A phenylalanine on a strand of the target, an ACT domain-containing protein from Parapontixanthobacter aurantiacus, sits amid a binding site that combines nonpolar side chains with charged helical residues. The binder is a nanobody, and each chain is numbered sequentially rather than by an antibody scheme. All structures and binding effects described here are computed, not measured.

Target sequence: MIAEMAPVLSRTHYVFAETKDDRLLTRAFDQAFAVIREDEATTLVLPIVGAGKLGIDTKELVEFARIILSVHSDLEGVGLTAAVSTELARCGIACNVIAASRHDHIFVPACAAEEAVERLEQLAKDWGRD

Starting nanobody: QVQLQESGGGLVQAGGSLRLSCAASGRTKYFPEMGWFRKAPGKEREFVAAINYNGDKIYYADSVKGRFAFSRDNAKNTVYLQMNSLKPEDTAVYYCVAIQYMTKFSTEEEKFDYWGQGTQVTVSS

Backbone model:
Amino acid sequence: MIAEMAPVLSRTHYVFAETKDDRLLTRAFDQAFAVIREDEATTLVLPIVGAGKLGIDTKELVEFARIILSVHSDLEGVGLTAAVSTELARCGIACNVIAASRHDHIFVPACAAEEAVERLEQLAKDWGRD
Amino acid sequence: QVQLQESGGGLVQAGGSLRLSCAASGRTKYFPEMGWFRKAPGKEREFVAAINYNGDKIYYADSVKGRFAFSRDNAKNTVYLQMNSLKPEDTAVYYCVAIQYMTKFSTEEEKFDYWGQGTQVTVSS
């Protein structure tokens, strides 16, 4: 199951922008990768270029890379997020996981993206030998 | 486990310069933000400076802007605070700080995950 994952690094960088502004939320909806509503505010996961076009000040925001995991069937879901997050933590790479219907999306600081992909590829290889 | 080790503190006369260093060790190679706070006797801890991973975004407290220069060397996992035109008011223990995970840069002390032991800077009149 983990051995069958195929990490793919997106070329797009993202920011996690927080807002309470309903007008911004409406304007951002079509560009947002994800919209996460919390009691305090809404988080917009946006391509950094798109955030800039919306007038969001990205200078204070961390750039994230997105790694897309190719996973099949619900039977492969148990433990995958834990294994991925544990491996990245062992490497000192912080991550955020957004599990969607078709893929898990792993967000890491852009500066760590190449190593994160390498480590996840190695994780898949090592898991398959057992 | 992450450890932050400051160095470069000491005694200097007003108008002088010091360069603080902070070396990070442990498993974590990637800190989106590193920074400095300082604590003077009788005052609350205050933000001094912060720098992003690439070193191209740097924030300074108003009290040090124009006098302090912050930089980072990711190959050595080390940050440097060049402190020029030092004043007696700069006398404090300076703490290196880091955040391992964040979506936004911060100057609020409760947001920083890792703290060094501190290094004393004393500026005499």

That phenylalanine, F64, meets the nanobody's CDR3 loop, which also forms backbone hydrogen bonds with target E60 and V62. CDR1 reaches the target helix bearing C111 and E115, while CDR2 touches C111, K59 and E60. Each mutant is built on, and compared with, the working design, the best so far.

## Mutant 1: Y30->F/K104->S

Binder Y30 rests against target I93, C111, A112 and E115 and hydrogen-bonds to E115, while binder K104 contacts L61 and forms a salt bridge with E60. The double substitution is computed to be unfavorable and is dropped. No reliable bound structure emerges. Both changes remove polar groups used at the interface, so either could be responsible.

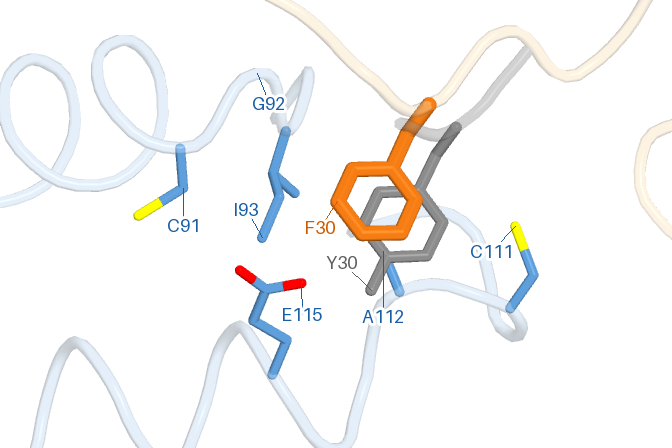
Y30->F is shown near target I93, C111 and E115, with the old side chain gray, the new one orange and target residues blue. Dashes in these pictures mark polar contacts in a single prediction; the text counts only contacts that most of the models share.

## Mutant 2: T103->L

In CDR3, T103 lies against target F16 and F64, and its backbone hydrogen-bonds to that of V62. Leucine is predicted to be neutral, so threonine stays. The same contacts persist, although binder Y59 slips off target E60. Extra aliphatic bulk alone seems to offer little.

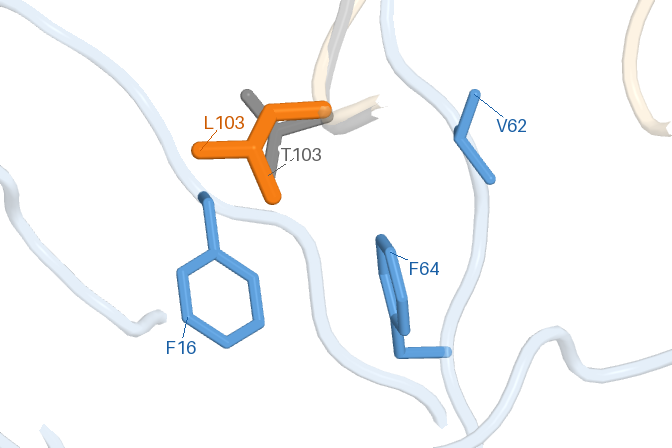
T103->L is shown with target F16, V62 and F64.

## Mutant 3: Y53->K/F105->Y

Binder Y53 touches target C111, and binder F105 lies along E60, L61 and V62, with a backbone hydrogen bond to E60. Predicted affinity decreases, and the pair is discarded. The binding geometry is uncertain. A charge beside the cysteine may be costly, but its effect cannot be separated from that of the new hydroxyl.

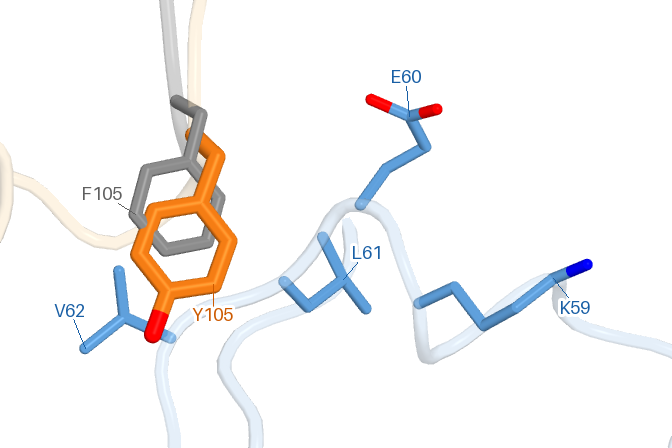
F105->Y is shown beside target E60, L61 and V62.

## Mutant 4: T103->Q

Glutamine replaces the binder threonine that faces target F16 and F64. Predicted affinity is essentially unchanged, and T103 remains. Q103 keeps these contacts and the backbone bond to V62. Binder T28 gains a hydrogen bond to the target G92 backbone, without evident benefit.

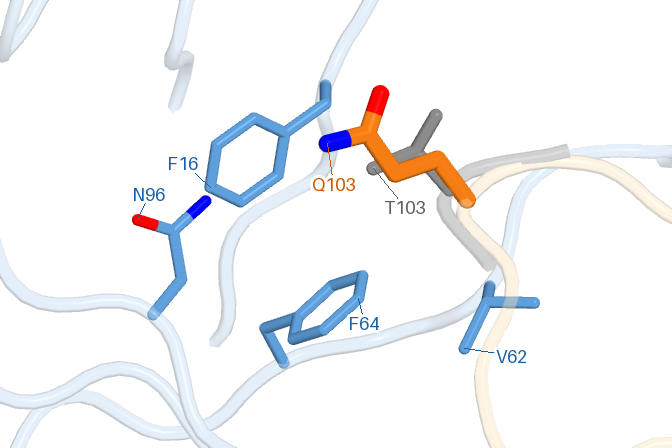
T103->Q is shown among target F16, V62, F64 and N96.

## Mutant 5: T103->F/F105->L

Binder T103 adjoins the target's two phenylalanines, while binder F105 covers E60, L61 and V62. The combination is predicted to be beneficial and becomes the working design. F103 contacts F16 and F64, L105 retains only E60, and both keep their backbone hydrogen bonds. Binder Y59 loses its bond to the target K59 backbone. An aromatic cluster around F103 plausibly outweighs these losses, though neither substitution is tested alone.

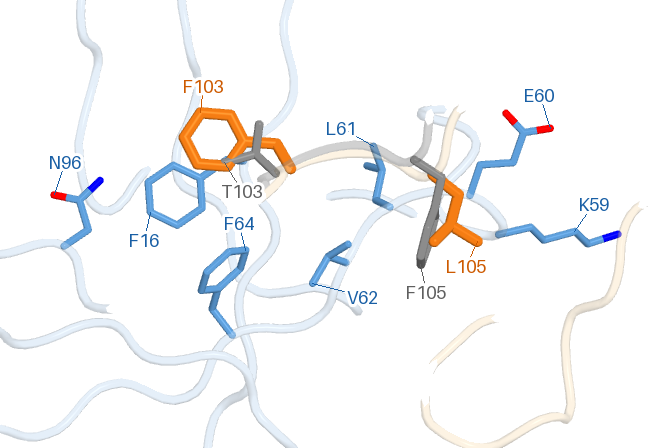
T103->F/F105->L is shown with target F16, E60, V62 and F64.

## Mutant 6: T28->K/F103->I

Binder T28 only grazes target G92, whereas binder F103 sits against F16 and F64. Predicted affinity decreases sharply, and neither substitution is kept. The complex cannot be modelled reliably. Branched isoleucine may fit the target's rings less well than phenylalanine, and the added charge may also contribute.

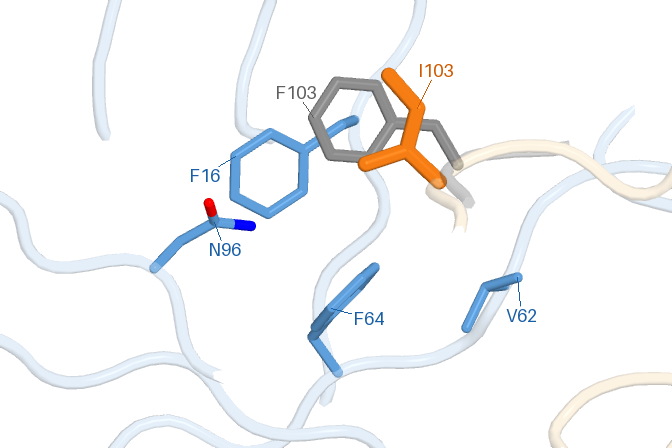
F103->I is shown facing target F16 and F64.

## Mutant 7: Q100->D/K104->Y

In CDR3, Q100 brushes target G92 and A94, and K104 leans on E60 and L61. This mutant is computed to be unfavorable and is set aside. D100 has only a marginal contact with A94. Y104 keeps L61 and hydrogen-bonds to the target E18 backbone, while binder Y59 regains its bond to K59. Both substitutions make CDR3 more negative, which may suit the surroundings of target E60 poorly despite the added bonds.

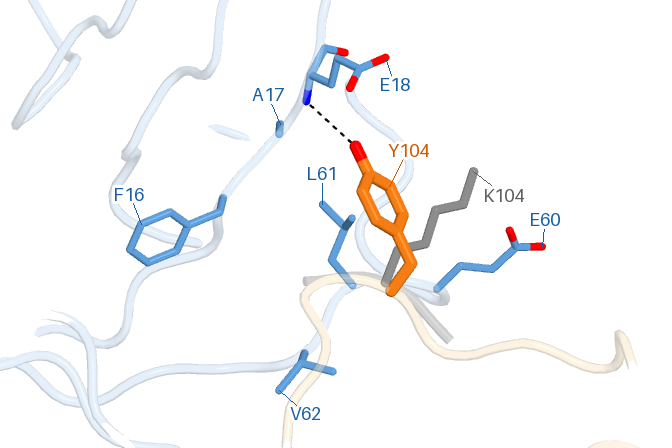
K104->Y is shown with target E18, E60 and L61.

## Mutant 8: Y30->I/Y101->I

Binder Y30 lies against the target helix at E115, and binder Y101 contacts F64 and A94 while hydrogen-bonding to N96. Replacing both is predicted to be strongly deleterious, so the tyrosines stay. No dependable binding mode is found. Isoleucine supplies neither a flat ring nor a hydroxyl, but the loss cannot be assigned to one position.

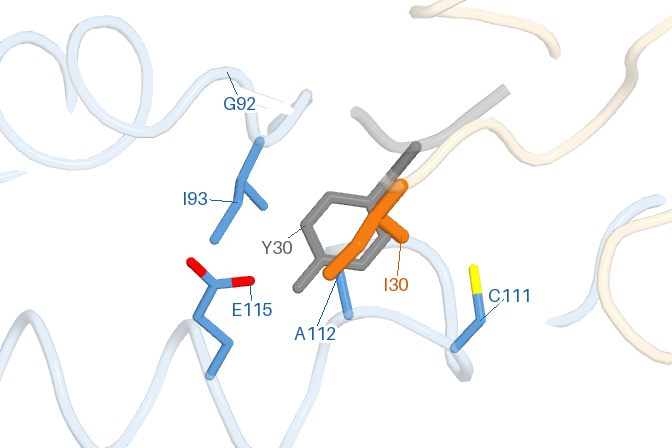
Y30->I is shown near target I93, C111, A112 and E115.

## Mutant 9: Y53->W

In CDR2, Y53 rests on target C111. With tryptophan, predicted affinity increases, and W53 joins the working design. C111 remains its partner, and binder K104 recovers its salt bridge with target E60. The broader indole probably covers the polarizable cysteine sulfur more fully.

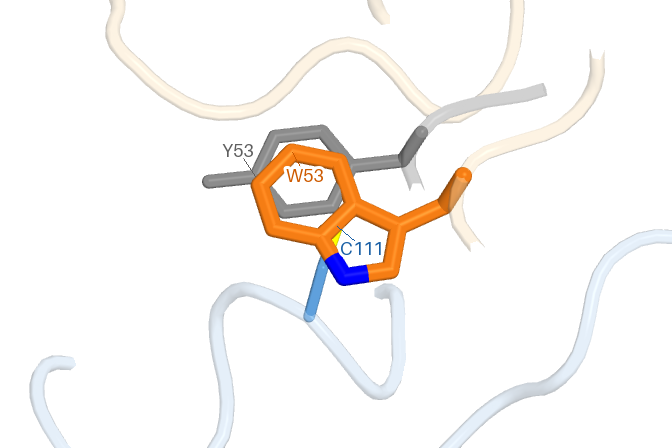
Y53->W is shown beside target C111.

## Mutant 10: L105->R

Binder L105 touches target E60 and shares a backbone hydrogen bond with it. Arginine is predicted to be deleterious, and leucine is retained. R105 preserves both interactions but forms no salt bridge, while binder Y101 gains contact with target P109. These contacts do not explain the decline.

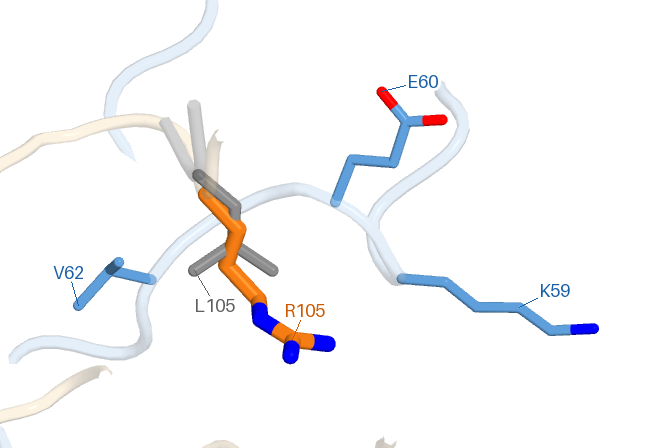
L105->R is shown with target K59, E60 and V62.

## Mutant 11: F103->L/L105->I

Binder F103 meets target F16 and F64, binder L105 meets E60, and both bond to the target backbone. The pair is computed to be highly unfavorable and is rejected. With no trustworthy structure, the cause is conjectural: losing the ring may loosen packing, and branching close to the backbone at 105 may strain the loop.

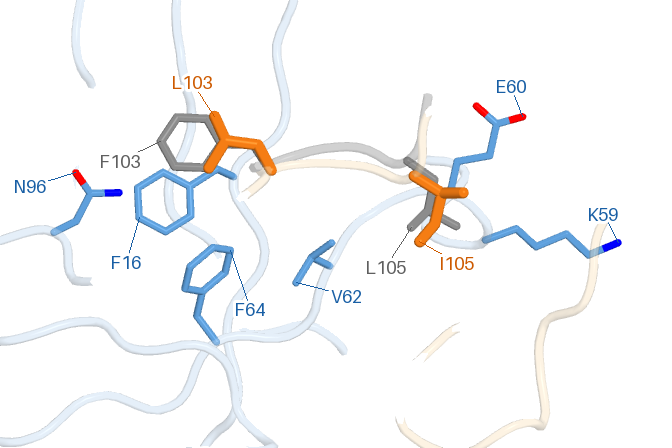
F103->L/L105->I is shown with target F16, E60, V62 and F64.

## Mutant 12: Y30->K/F103->V

Binder Y30 spans target I93, C111, A112 and E115, and binder F103 adjoins F16 and F64. Predicted affinity decreases, leaving the working design unchanged. K30 touches only C111, and the salt bridges from binder K29 and K104 to target E115 and E60 disappear. V103 keeps the same partners but presumably covers less of them. Either substitution could contribute.

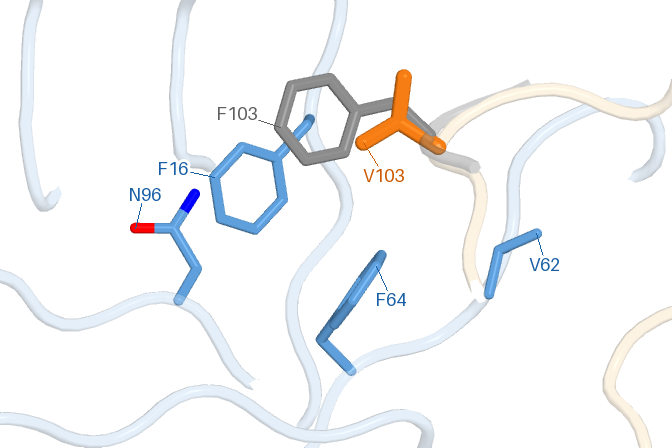
F103->V is shown against target F16, V62 and F64.

## Mutant 13: D56->S

In the working design, D56 of CDR2 forms a salt bridge with target K59. Serine causes a large decrease in predicted affinity and is not adopted. S56 makes no persistent target contact, although binder K57 gains a hydrogen bond to the target T58 backbone. The lost charge pairing is the likely cause.

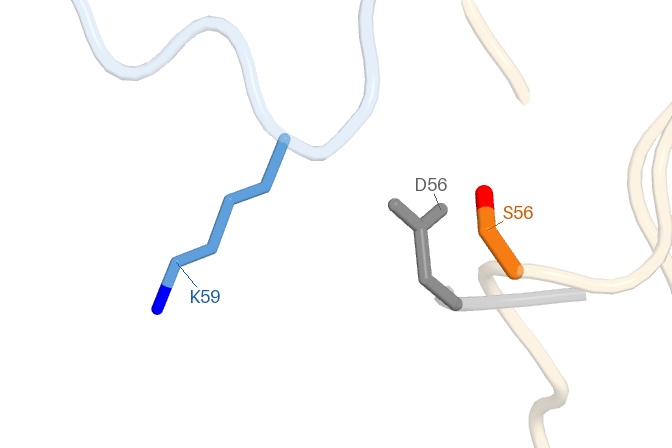
D56->S is shown next to target K59.

## Mutant 14: K104->N

Binder K104 lies along target E60 and L61 and pairs with the charge of E60. Asparagine is predicted to be strongly deleterious, so lysine stays. The nanobody cannot be placed with confidence. A short, neutral amide lacks both lysine's charge and its long nonpolar stem, and either may matter.

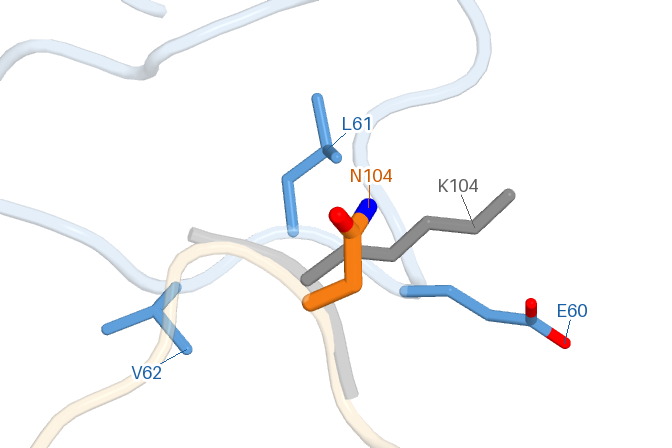
K104->N is shown with target E60, L61 and V62.

## Mutant 15: M102->A

Binder M102 now makes only glancing contact with target V62 and F64. Alanine is computed to be favorable and is carried forward. A102 skims the same residues, while binder K104 loses its packing and salt bridge with E60, suggesting that this bridge is dispensable. The contacts do not explain the gain, though removing a flexible, little-used side chain may help CDR3 settle.

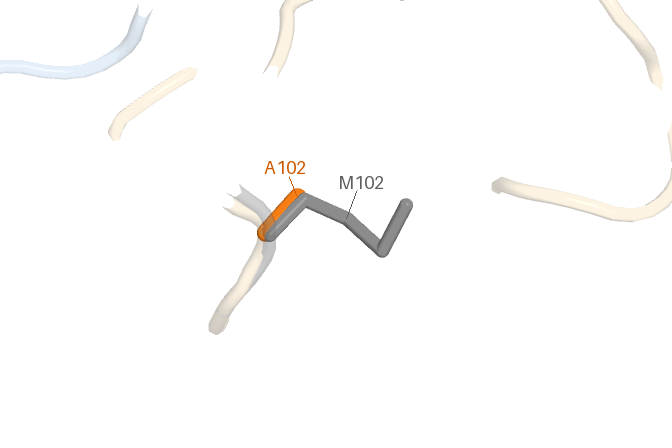
M102->A is shown with no target residue close enough to draw.

## Mutant 16: D113->N

D113, late in CDR3, has no lasting contact with the target. Its amide counterpart is predicted to be neutral and is not kept. N113 also finds no steady partner, which probably explains why the charge matters little.

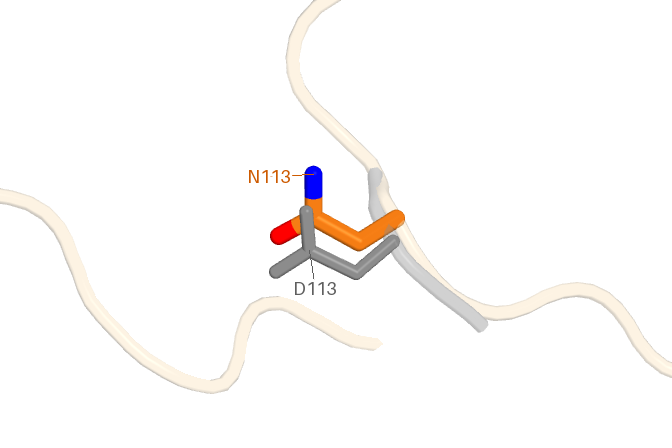
D113->N is shown without any nearby target residue.

## Mutant 17: Y30->K/Q100->R

Binder Y30 contacts target I93, C111 and A112 and hydrogen-bonds to E115, while binder Q100 lightly touches G92, I93, A94 and P109. Predicted affinity holds about level, and the working design stands. K30 retains only C111, and R100 grazes G92 and P109. Elsewhere, binder R27 meets target C91, and binder T28 and N54 hydrogen-bond to the G92 backbone and E63, respectively. These gains may offset the lost tyrosine.

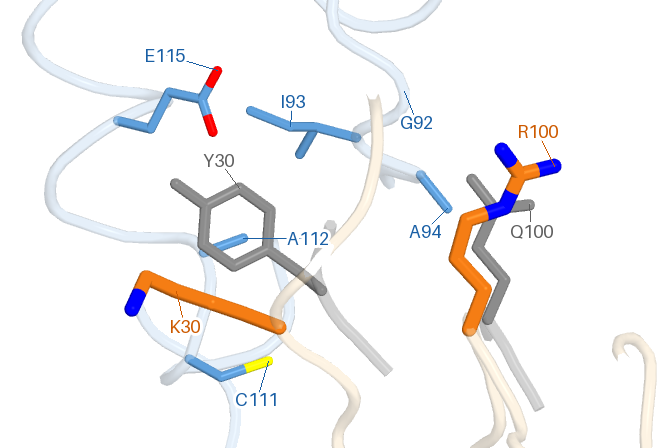
Y30->K/Q100->R is shown with target G92, A94, C111 and E115.

## The final design

The best design is mutant 15, which carries Y53->W/M102->A/T103->F/F105->L. It is computed to be far more favorable than the starting nanobody, and its interface is modelled with confidence.

Final sequence: QVQLQESGGGLVQAGGSLRLSCAASGRTKYFPEMGWFRKAPGKEREFVAAINWNGDKIYYADSVKGRFAFSRDNAKNTVYLQMNSLKPEDTAVYYCVAIQYAFKLSTEEEKFDYWGQGTQVTVSS

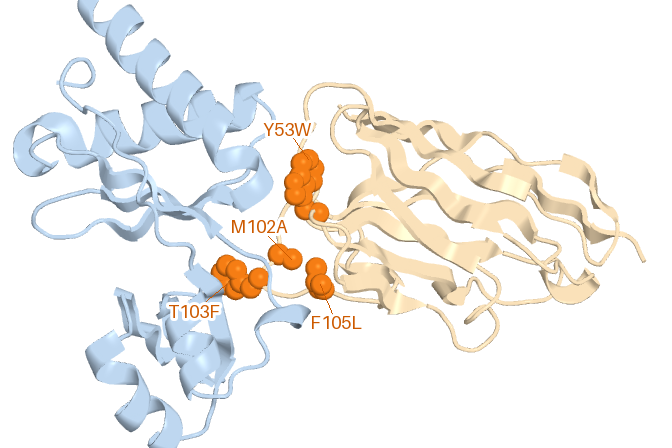
The final complex is shown with the target pale blue, the binder pale orange and side chains that differ from the start as orange spheres.

## What the target wants

The predictions favor a CDR3 whose backbone pairs with target V62 and E60 through positions 103 and 105. Phenylalanine at 103, against target F16 and F64, does best together with leucine at 105. Small alanine suits binder position 102, and lysine suits 104, where it rests on target L61. Binder Y101 adds packing on F64, A94, C95 and P109 and a hydrogen bond to N96, although its contribution is never isolated.

In CDR2, the predictions favor tryptophan at 53 over target C111. They also favor aspartate at 56, even though its salt bridge to K59 is not among the final contacts. In CDR1, Y30 fits the target helix at E115, but lysine is tolerated there alongside R100.

The single substitutions to avoid in the binder are D56->S, K104->N and L105->R. Exchanging F103 for an aliphatic residue is also predicted to be deleterious in every pairing tried.